# An antibody Fv against a Paracoccaceae acyl carrier protein

The starting design is an antibody Fv that sits against a mostly helical face of an acyl carrier protein from Paracoccaceae. All structures and binding outcomes here are computed, not measured.

Target: MPEVEHTLRNLTAKILSVESDRISREASFAEGLGIDSLDSVELQMAYEEAFEIEITDSDAGRLVTFGQAVDHVRSLLAAQGPSSPEGEERTAA

Starting design: VH: EVQLVESGAEVKKPGSSVKVSCMASGGSSSKLIFSWVRQAPGQGLEWMGGILRSKDLTNYAQKFQGRVTITADASTSTVYMELSSLRSEDTAVYYCARYRLRYTQDSVVPSEAVWGQGTTVTVSS VL: QSALTQPASLSGSPGQSITISCSGSSSNIGGGYGVSWYQQHPGKAPKLIIYDDSKRPSGVSDRLSGSKSGTTASLTISGLQAEDEADYYCSSQTSMLNFVFGGGTKLTVL

Structure prediction before any mutation:
């Protein structure tokens, strides 16, 4: 399973044209990576497409660091995964 | 099949404005980007600006900043480009183009590009 | 005064190969967005012939190939034919809503 952090780091590096080793979990998008509002929209779209998730604009506004973005994506994927691929969990009763 | 249909040719006087439309038949994605590109007679292609329709987010080339406005009407699937304070140098064919970006682990790939046939705008006194 | 530099004109004989260069910078061709190439015959809209540096859309001849090294992209046309006579433009992006075009190359065959 390709890990979420690796995928997000590669996407971020490509969109911002920076080396991926600049993108630590502690790297801030605004101060550390210097993104502007256009970059912010593009990163949100890219993360959503890569994992087929929806990141609300409210949640996107709270993601200050790359690590926070990784954790949020993991949280959204975890909410999808436990539902069961075959409906065996909640609907089998 | 996706097609872009642009509005008809226009003849304008200096100092006036022109508004060109671009209607997209087929294709519906929140990630579609529309660009406007012009080409003066005997000259190359010149990017004017674009819009991410789903966010109503625009950006313009510095040369046109303050004279160009790009808008979208989702109900009619139409994008507009308005250029004000026209001069003879604005005589050109104006193309709309539509594309989307695909985001992979390795690259950002512009894809599905479609161009309109162009709208001739002539500015003469 | 294009951000991407192309030769203004090139010529070749039928059957030859030619390469059109497109020189830019780390902020455009050297960035994370793939380079595109367009072919334009007189009176026609531009047609996409190469995207993502080297990929061909469906229906584009394998005589046309693209490559990128550093901040320079190249379009090669092998086995030149009369219908290859056209204007050719490279393009790149610096963001999702910012494009740059090369100044164009007029290719003459024969």
């Amino acid at each position: 399973m390709p890990e979420v952090e690796h995928t997000l780091r590669n996407l971020t590096a490509k969109i911002l044209s920076v080396e991926s080793d600049r993108i630590s979990r502690e790297a801030s998008f605004a101060e550390g990576l210097g993104i502007d509002s256009l970059d912010s929209v593009e990163l949100q779209m890219a993360y959503e497409e890569a994992f087929e998730i929806e990141i609300t604009d409210s949640d996107a506004g709270r993601l200050v660091t790359f690590g926070q973005a990784v954790d949020h994506v993991r949280s959204l994927l975890a909410a999808q995964g436990p539902s069961s691929p075959e409906g065996e969990e909640r609907t089998a009763a | 099949e996706v097609q872009l249909v642009e509005s008809g040719a226009e003849v304008k006087k200096p100092g006036s404005s022109v508004k060109v439309s671009c209607m997209a038949s087929g294709g519906s994605s929140s990630k579609l980007i529309f660009s406007w590109v012009r080409q003066a007679p005997g000259q190359g292609l010149e990017w004017m600006g674009g819009i991410l329709r789903s966010k109503d987010l625009t950006n313009y080339a510095q040369k046109f900043q303050g004279r160009v406005t790009i808008t979208a009407d989702a109900s009619t699937s139409t994008v507009y480009m308005e250029l004000s304070s026209l001069r003879s140098e604005d005589t050109a064919v104006y193309y709309c183009a539509r594309y989307r970006l695909r985001y992979t682990q390795d690259s950002v790939v512009p894809s599905e590009a479609v161009w309109g046939q162009g709208t001739t705008v002539t500015v003469s006194s | 005064q294009s951000a991407l530099t192309q030769p203004a004109s090139l010529s070749g004989s039928p059957g030859q190969s030619i390469t059109i260069s497109c020189s830019g910078s780390s902020s455009n061709i050297g960035g994370g967005y793939g380079v595109s190439w367009y072919q334009q015959h007189p009176g026609k809209a531009p047609k996409l012939i190469i995207y993502d540096d080297s990929k061909r859309p469906s229906g584009v001849s394998d005589r046309l190939s693209g490559s990128k090294s550093g901040t320079t992209a190249s379009l090669t046309i092998s086995g030149l034919q009369a219908e290859d006579e056209a204007d050719y433009y490279c393009s790149s992006q610096t963001s999702m809503l910012n494009f740059v075009f090369g100044g164009g190359t007029k290719l003459t065959v024969l």

Binder residues carry H: or L: for the heavy or light chain, and target residues have no prefix. Numbering runs sequentially along each chain, without an antibody scheme.

H:Leu52, H:Lys55, H:Leu57, L:Met96 and L:Leu97 cover a hydrophobic patch formed by Leu38, Val41 and Met45. H:Tyr103 and L:Tyr33 hydrogen-bond to Glu42. H:Lys31 and H:Arg100 form salt bridges with Glu49, as H:Lys55 does with Asp57. CDR-H3 also reaches Thr7 and Ile15.

Each mutant is made from and compared with the baseline, the best design so far.

## CDR-H3 and the light-chain loops

Does mutating H:Gln105 to Pro make the binder hold the target more tightly?

No, predicted binding is essentially unchanged, and the baseline stays. The glutamine rests against Thr7, whereas proline only grazes Asn10 and Lys14. The glutamine's contact therefore seems dispensable.

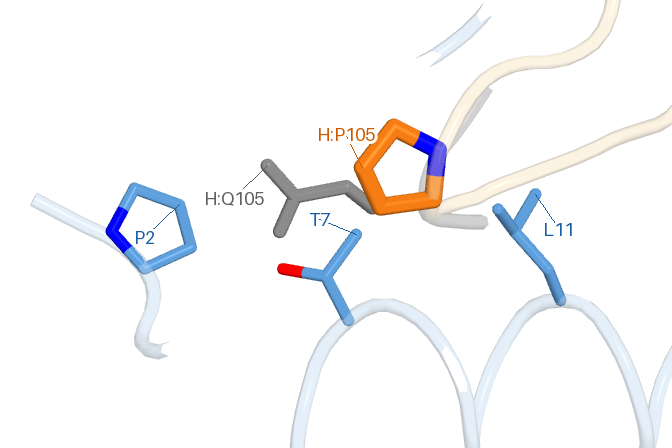
H:Gln105 to Pro near Thr7 and Leu11, with the old side chain gray, the new one orange and target residues blue. Here and below, any dashes link polar atoms that lie close in one sampled model; only those that persist from model to model count as bonds in the text.

Is binding preserved, improved or reduced when L:Met96 is changed to His?

It is greatly reduced in the prediction. Methionine lies across Leu38, Val41 and Glu42, and its backbone hydrogen-bonds to Glu42. The mutant cannot be placed reliably on the target. A rigid, polar ring probably fits this patch poorly compared with a flexible, nonpolar chain.

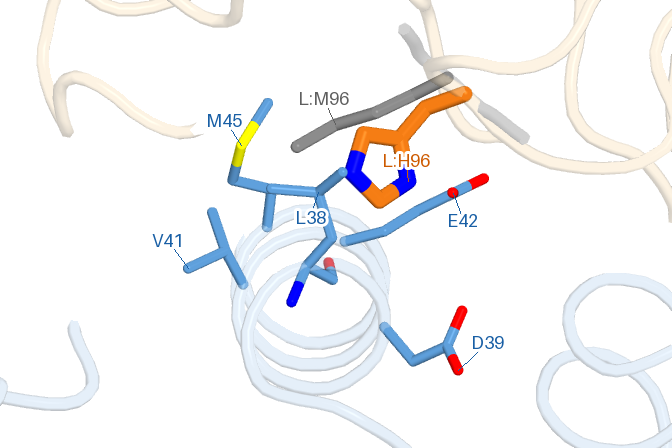
L:Met96 to His, with Leu38, Val41, Glu42 and Met45.

What would you expect from changing L:Met96 to Asn?

Expect much weaker binding, again with no dependable modelled complex. Asparagine is short and polar, unsuited to covering Leu38 and Val41. Together with histidine, it suggests that this position needs hydrophobic reach.

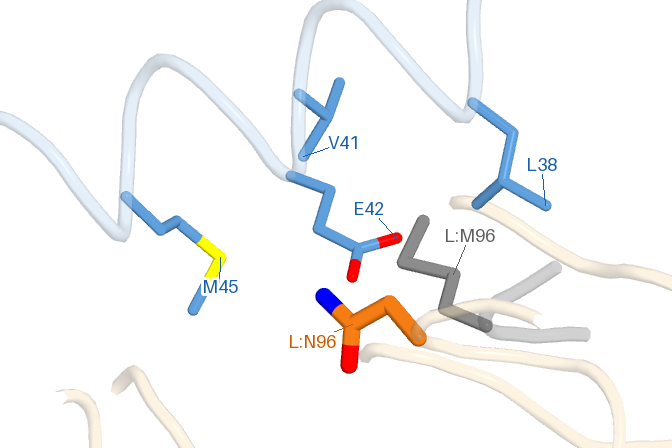
L:Met96 to Asn, with Leu38, Val41, Glu42 and Met45.

Does the H:Tyr103 to Phe mutant bind more tightly than the baseline?

No, predicted binding is weaker. Tyrosine touches Ile15, Glu42 and Ala46 and hydrogen-bonds to Glu42. Phenylalanine keeps Ile15 and Ala46, adds Met45 and Glu49, and makes a backbone hydrogen bond to Glu49, but loses Glu42. The hydroxyl's bond to that acid is likely worth more than the replacements.

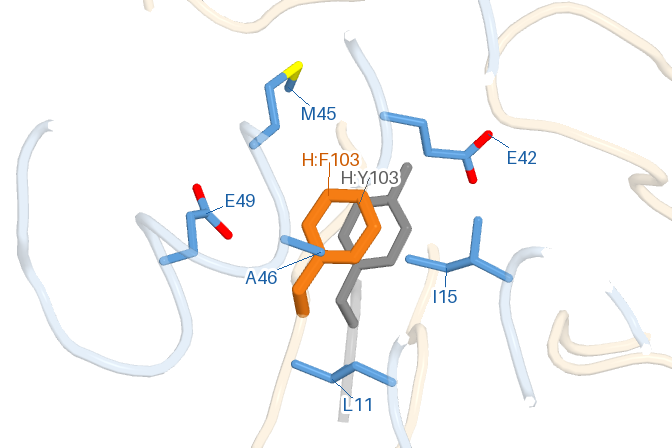
H:Tyr103 to Phe among Ile15, Glu42, Met45, Ala46 and Glu49.

How does binding respond to mutating L:Gly32 to Arg?

It is predicted to fall. Glycine only brushes Lys14 and Ser17. Arginine lies against Ile15, hydrogen-bonds to its backbone and forms a salt bridge with Asp39, while its own backbone bonds to Ser17. Meanwhile L:Met96 gains Met45 but loses its backbone bond to Glu42. Making room for a large side chain at the edge may disturb the center.

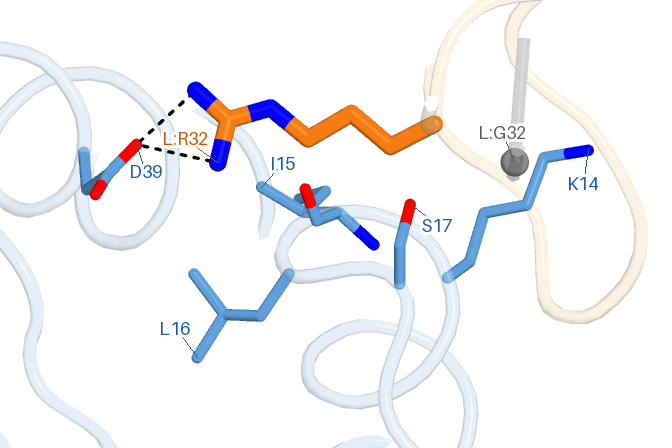
L:Gly32 to Arg beside Lys14, Ile15, Ser17 and Asp39.

What would you expect from combining H:Leu101 to Lys with H:Thr104 to Met?

Expect far weaker binding, since the model finds no convincing placement. Originally, the leucine skims Glu42 and Glu49, and the threonine skims Leu11. Lysine might seem a natural partner for those acids, but either the charge or the larger methionine could upset the loop. This mutant cannot separate their effects.

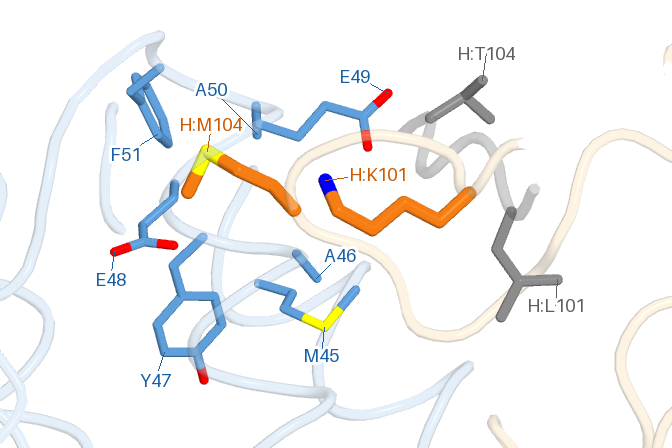
H:Leu101 to Lys and H:Thr104 to Met, laid onto the earlier design's pose near Met45, Ala46, Glu49 and Ala50.

## CDR-H2 and CDR-L3 at the hydrophobic patch

Does changing H:Leu52 to Ile tighten binding?

No, binding is computed to be weaker. Both residues touch Met45, and L:Met96 now reaches it too, so the contacts do not explain the loss. Isoleucine branches closer to the backbone, which may suit this spot less well.

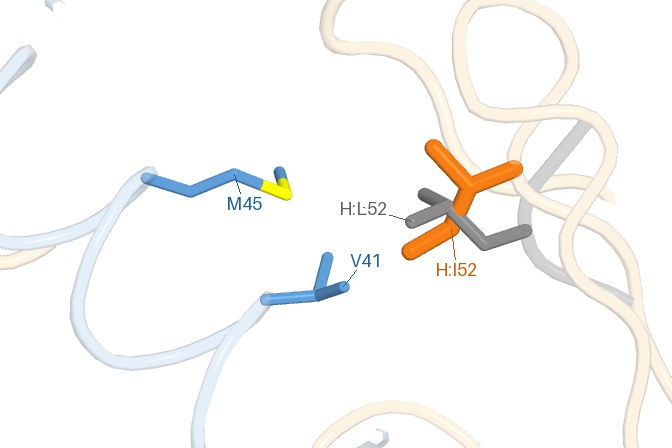
H:Leu52 to Ile, with Val41 and Met45.

Is binding preserved, improved or reduced after L:Ser95 is mutated to Leu?

Reduced, according to the prediction. Serine makes only glancing contact with Leu38 and Glu42. Leucine settles against Leu38, while neighboring L:Met96 trades Val41 for Met45. The extra bulk may crowd the loop, despite the apparent hydrophobic match.

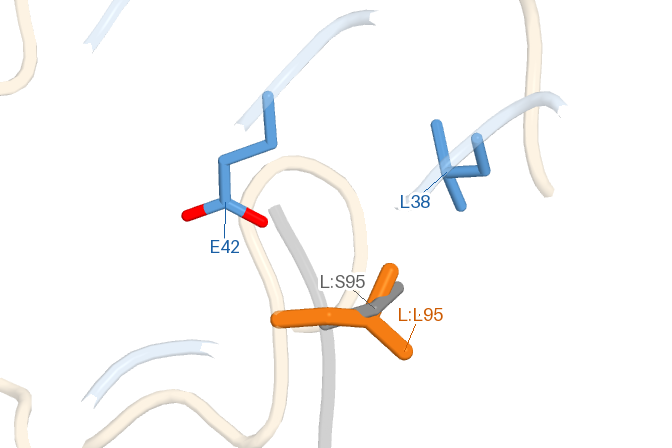
L:Ser95 to Leu, with Leu38 and Glu42.

What would you expect from H:Leu57 to Pro together with L:Ser95 to Pro?

Expect a large loss of binding, with no trustworthy modelled arrangement. H:Leu57 normally covers Leu38 and Val41, and L:Ser95 adjoins L:Met96. Proline restricts the backbone and removes its hydrogen-bond donor, so either mutation could distort a loop facing this patch.

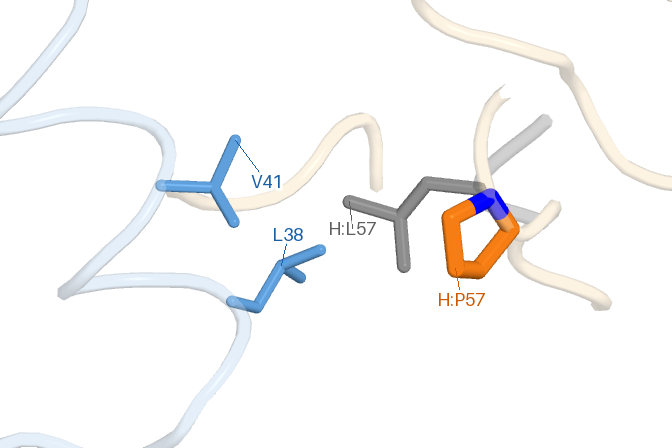
H:Leu57 to Pro, laid onto the earlier design's pose beside Leu38 and Val41.

## CDR-H1 and CDR-H3

Does a mutant with both H:Leu32 to Tyr and H:Gln105 to Pro bind more tightly?

Yes, it is predicted to, and it becomes the baseline. Neither residue at H:32 touches the target steadily, while H:105 moves from Thr7 to Ala50. H:Arg102 gains a salt bridge with Glu49, and L:Gly32 gains a backbone-to-backbone hydrogen bond with Lys14. H:Lys55 picks up Met45 but loses its bridge to Asp57.

The proline alone made little difference, so the gain presumably comes from the tyrosine or the pairing, perhaps through loop shape.

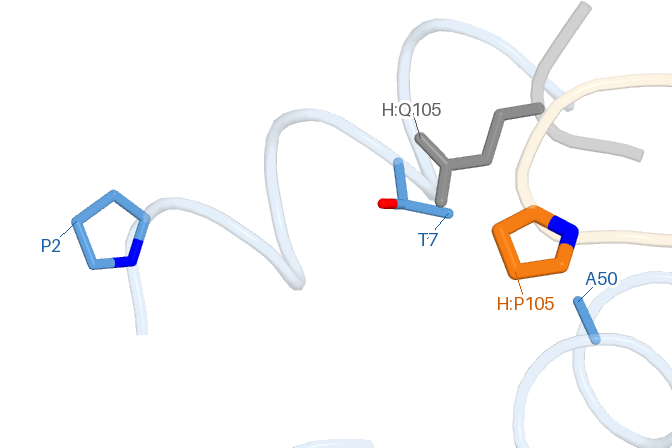
H:Gln105 to Pro, with Pro2, Thr7 and Ala50.

Is binding preserved, improved or reduced by changing H:Leu101 to Ile?

Improved, in the model, and this mutation is carried forward. Like leucine, isoleucine only skims Glu42 and Glu49. However, H:Tyr103 gains a backbone hydrogen bond to Glu49 and H:Val108 meets Lys14, although H:Arg102 loses its salt bridge. The branched side chain may help by reshaping CDR-H3.

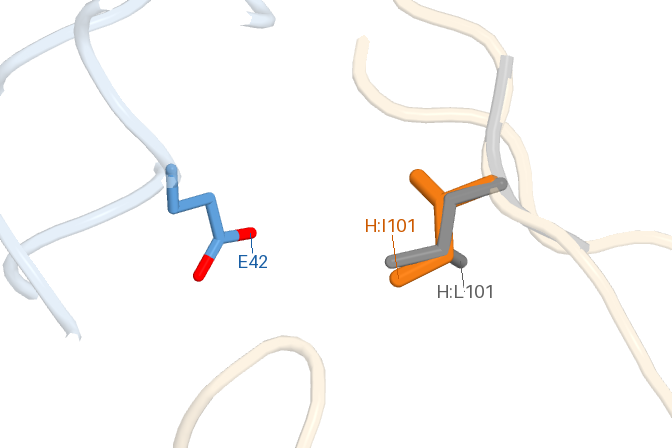
H:Leu101 to Ile near Glu42, with the old binder laid onto the new pose.

What would you expect from mutating H:Val109 to Tyr?

Expect stronger binding, probably, which makes this mutant the baseline. Neither side chain has lasting contact with the target. H:Arg102 regains Glu49, while L:Met96 loses Val41, a contact that appears not to be essential. The effect looks indirect, possibly through better support for CDR-H3.

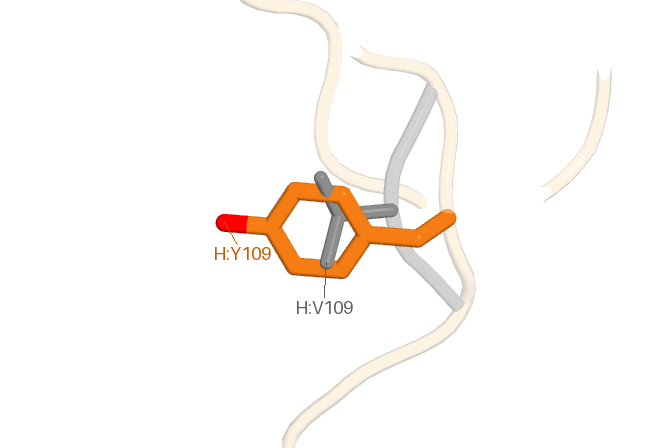
H:Val109 to Tyr, with no target residue close enough to be drawn.

## The edges of CDR-H3 and CDR-L3

Does changing H:Val108 to Ile give tighter binding?

No, predicted binding is about the same, so valine stays. Valine touches Lys14, and the longer isoleucine also reaches Leu11 and Ile15. The added hydrophobic contact brings no clear benefit.

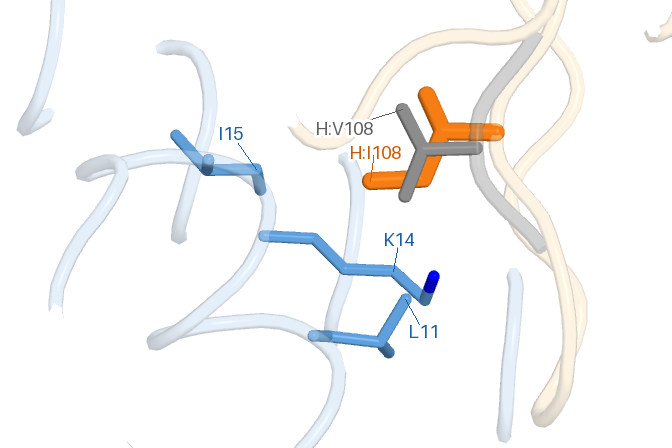
H:Val108 to Ile, with Leu11, Lys14 and Ile15.

What happens to binding when L:Thr94 is mutated to Leu?

It is predicted to be preserved, and the baseline keeps threonine. Neither residue engages the target consistently, which may be why exchanging a polar side chain for a nonpolar one matters little.

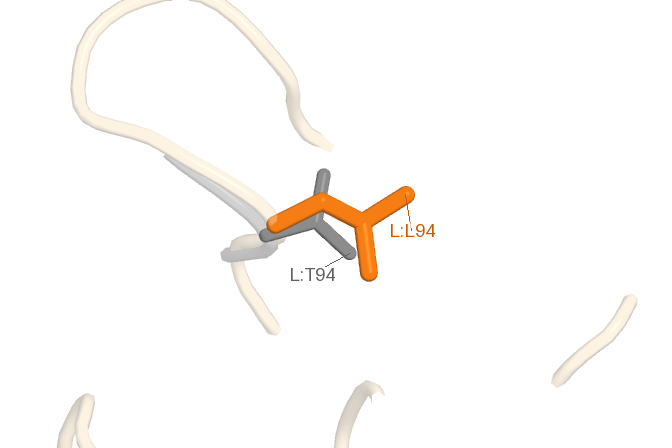
L:Thr94 to Leu, with no target residue near enough to be shown.

What would you expect from changing H:Ser107 to Asn?

Expect roughly unchanged binding, so serine remains. It brushes Leu11 and Lys14, whereas asparagine brushes only Lys14. Both are small and polar, and apparently interchangeable at this edge.

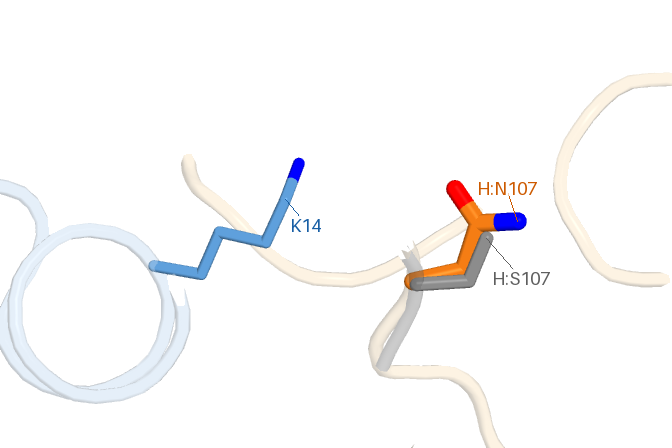
H:Ser107 to Asn beside Lys14.

## The complex as a whole

The best design combines H:Leu32 to Tyr, H:Leu101 to Ile, H:Gln105 to Pro and H:Val109 to Tyr. It is predicted to bind far better than the starting design, with a confidently modelled interface.

Final design: VH: EVQLVESGAEVKKPGSSVKVSCMASGGSSSKYIFSWVRQAPGQGLEWMGGILRSKDLTNYAQKFQGRVTITADASTSTVYMELSSLRSEDTAVYYCARYRIRYTPDSVYPSEAVWGQGTTVTVSS VL: QSALTQPASLSGSPGQSITISCSGSSSNIGGGYGVSWYQQHPGKAPKLIIYDDSKRPSGVSDRLSGSKSGTTASLTISGLQAEDEADYYCSSQTSMLNFVFGGGTKLTVL

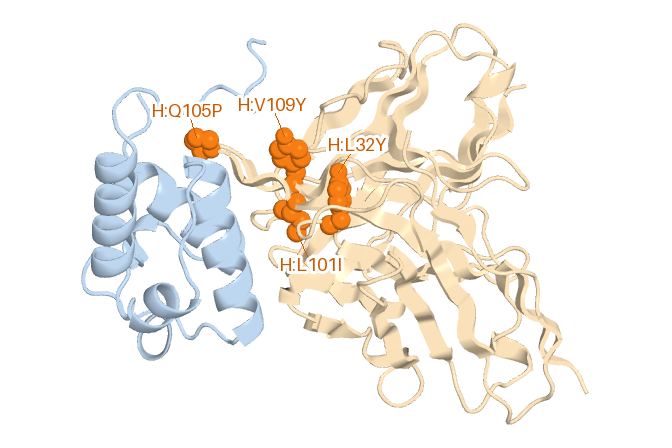
The whole final complex, with the target pale blue, the binder pale orange and side chains that differ from the start as orange spheres.

## What this target wants

The predictions favor nonpolar cover over Leu38, Val41 and Met45, supplied by methionine at L:96 and leucines at H:52, H:57 and L:97. Shape seems to matter too, since even isoleucine fares worse at H:52.

They also favor partners for the target's acids. H:Tyr103, L:Tyr33 and the L:Met96 backbone hydrogen-bond to Glu42. H:Arg100 and H:Arg102 pair with Glu49, and H:Lys55 pairs with Asp57 in the final model. Of these side chains, only the tyrosine at H:103 and the methionine at L:96 are tested directly.

The predicted gains involve residues with little direct contact: isoleucine at H:101, tyrosine at H:109, and tyrosine at H:32 alongside proline at H:105. These may position CDR-H3, which ends up reaching Thr7, Asn10, Leu11, Lys14 and Ile15.

The predictions argue against polar replacements at L:96, removing the H:Tyr103 hydroxyl, and bulky residues at L:32 or L:95. They also disfavor paired prolines at H:57 and L:95, and lysine at H:101 combined with methionine at H:104. Extra contacts alone are a poor guide to predicted binding here.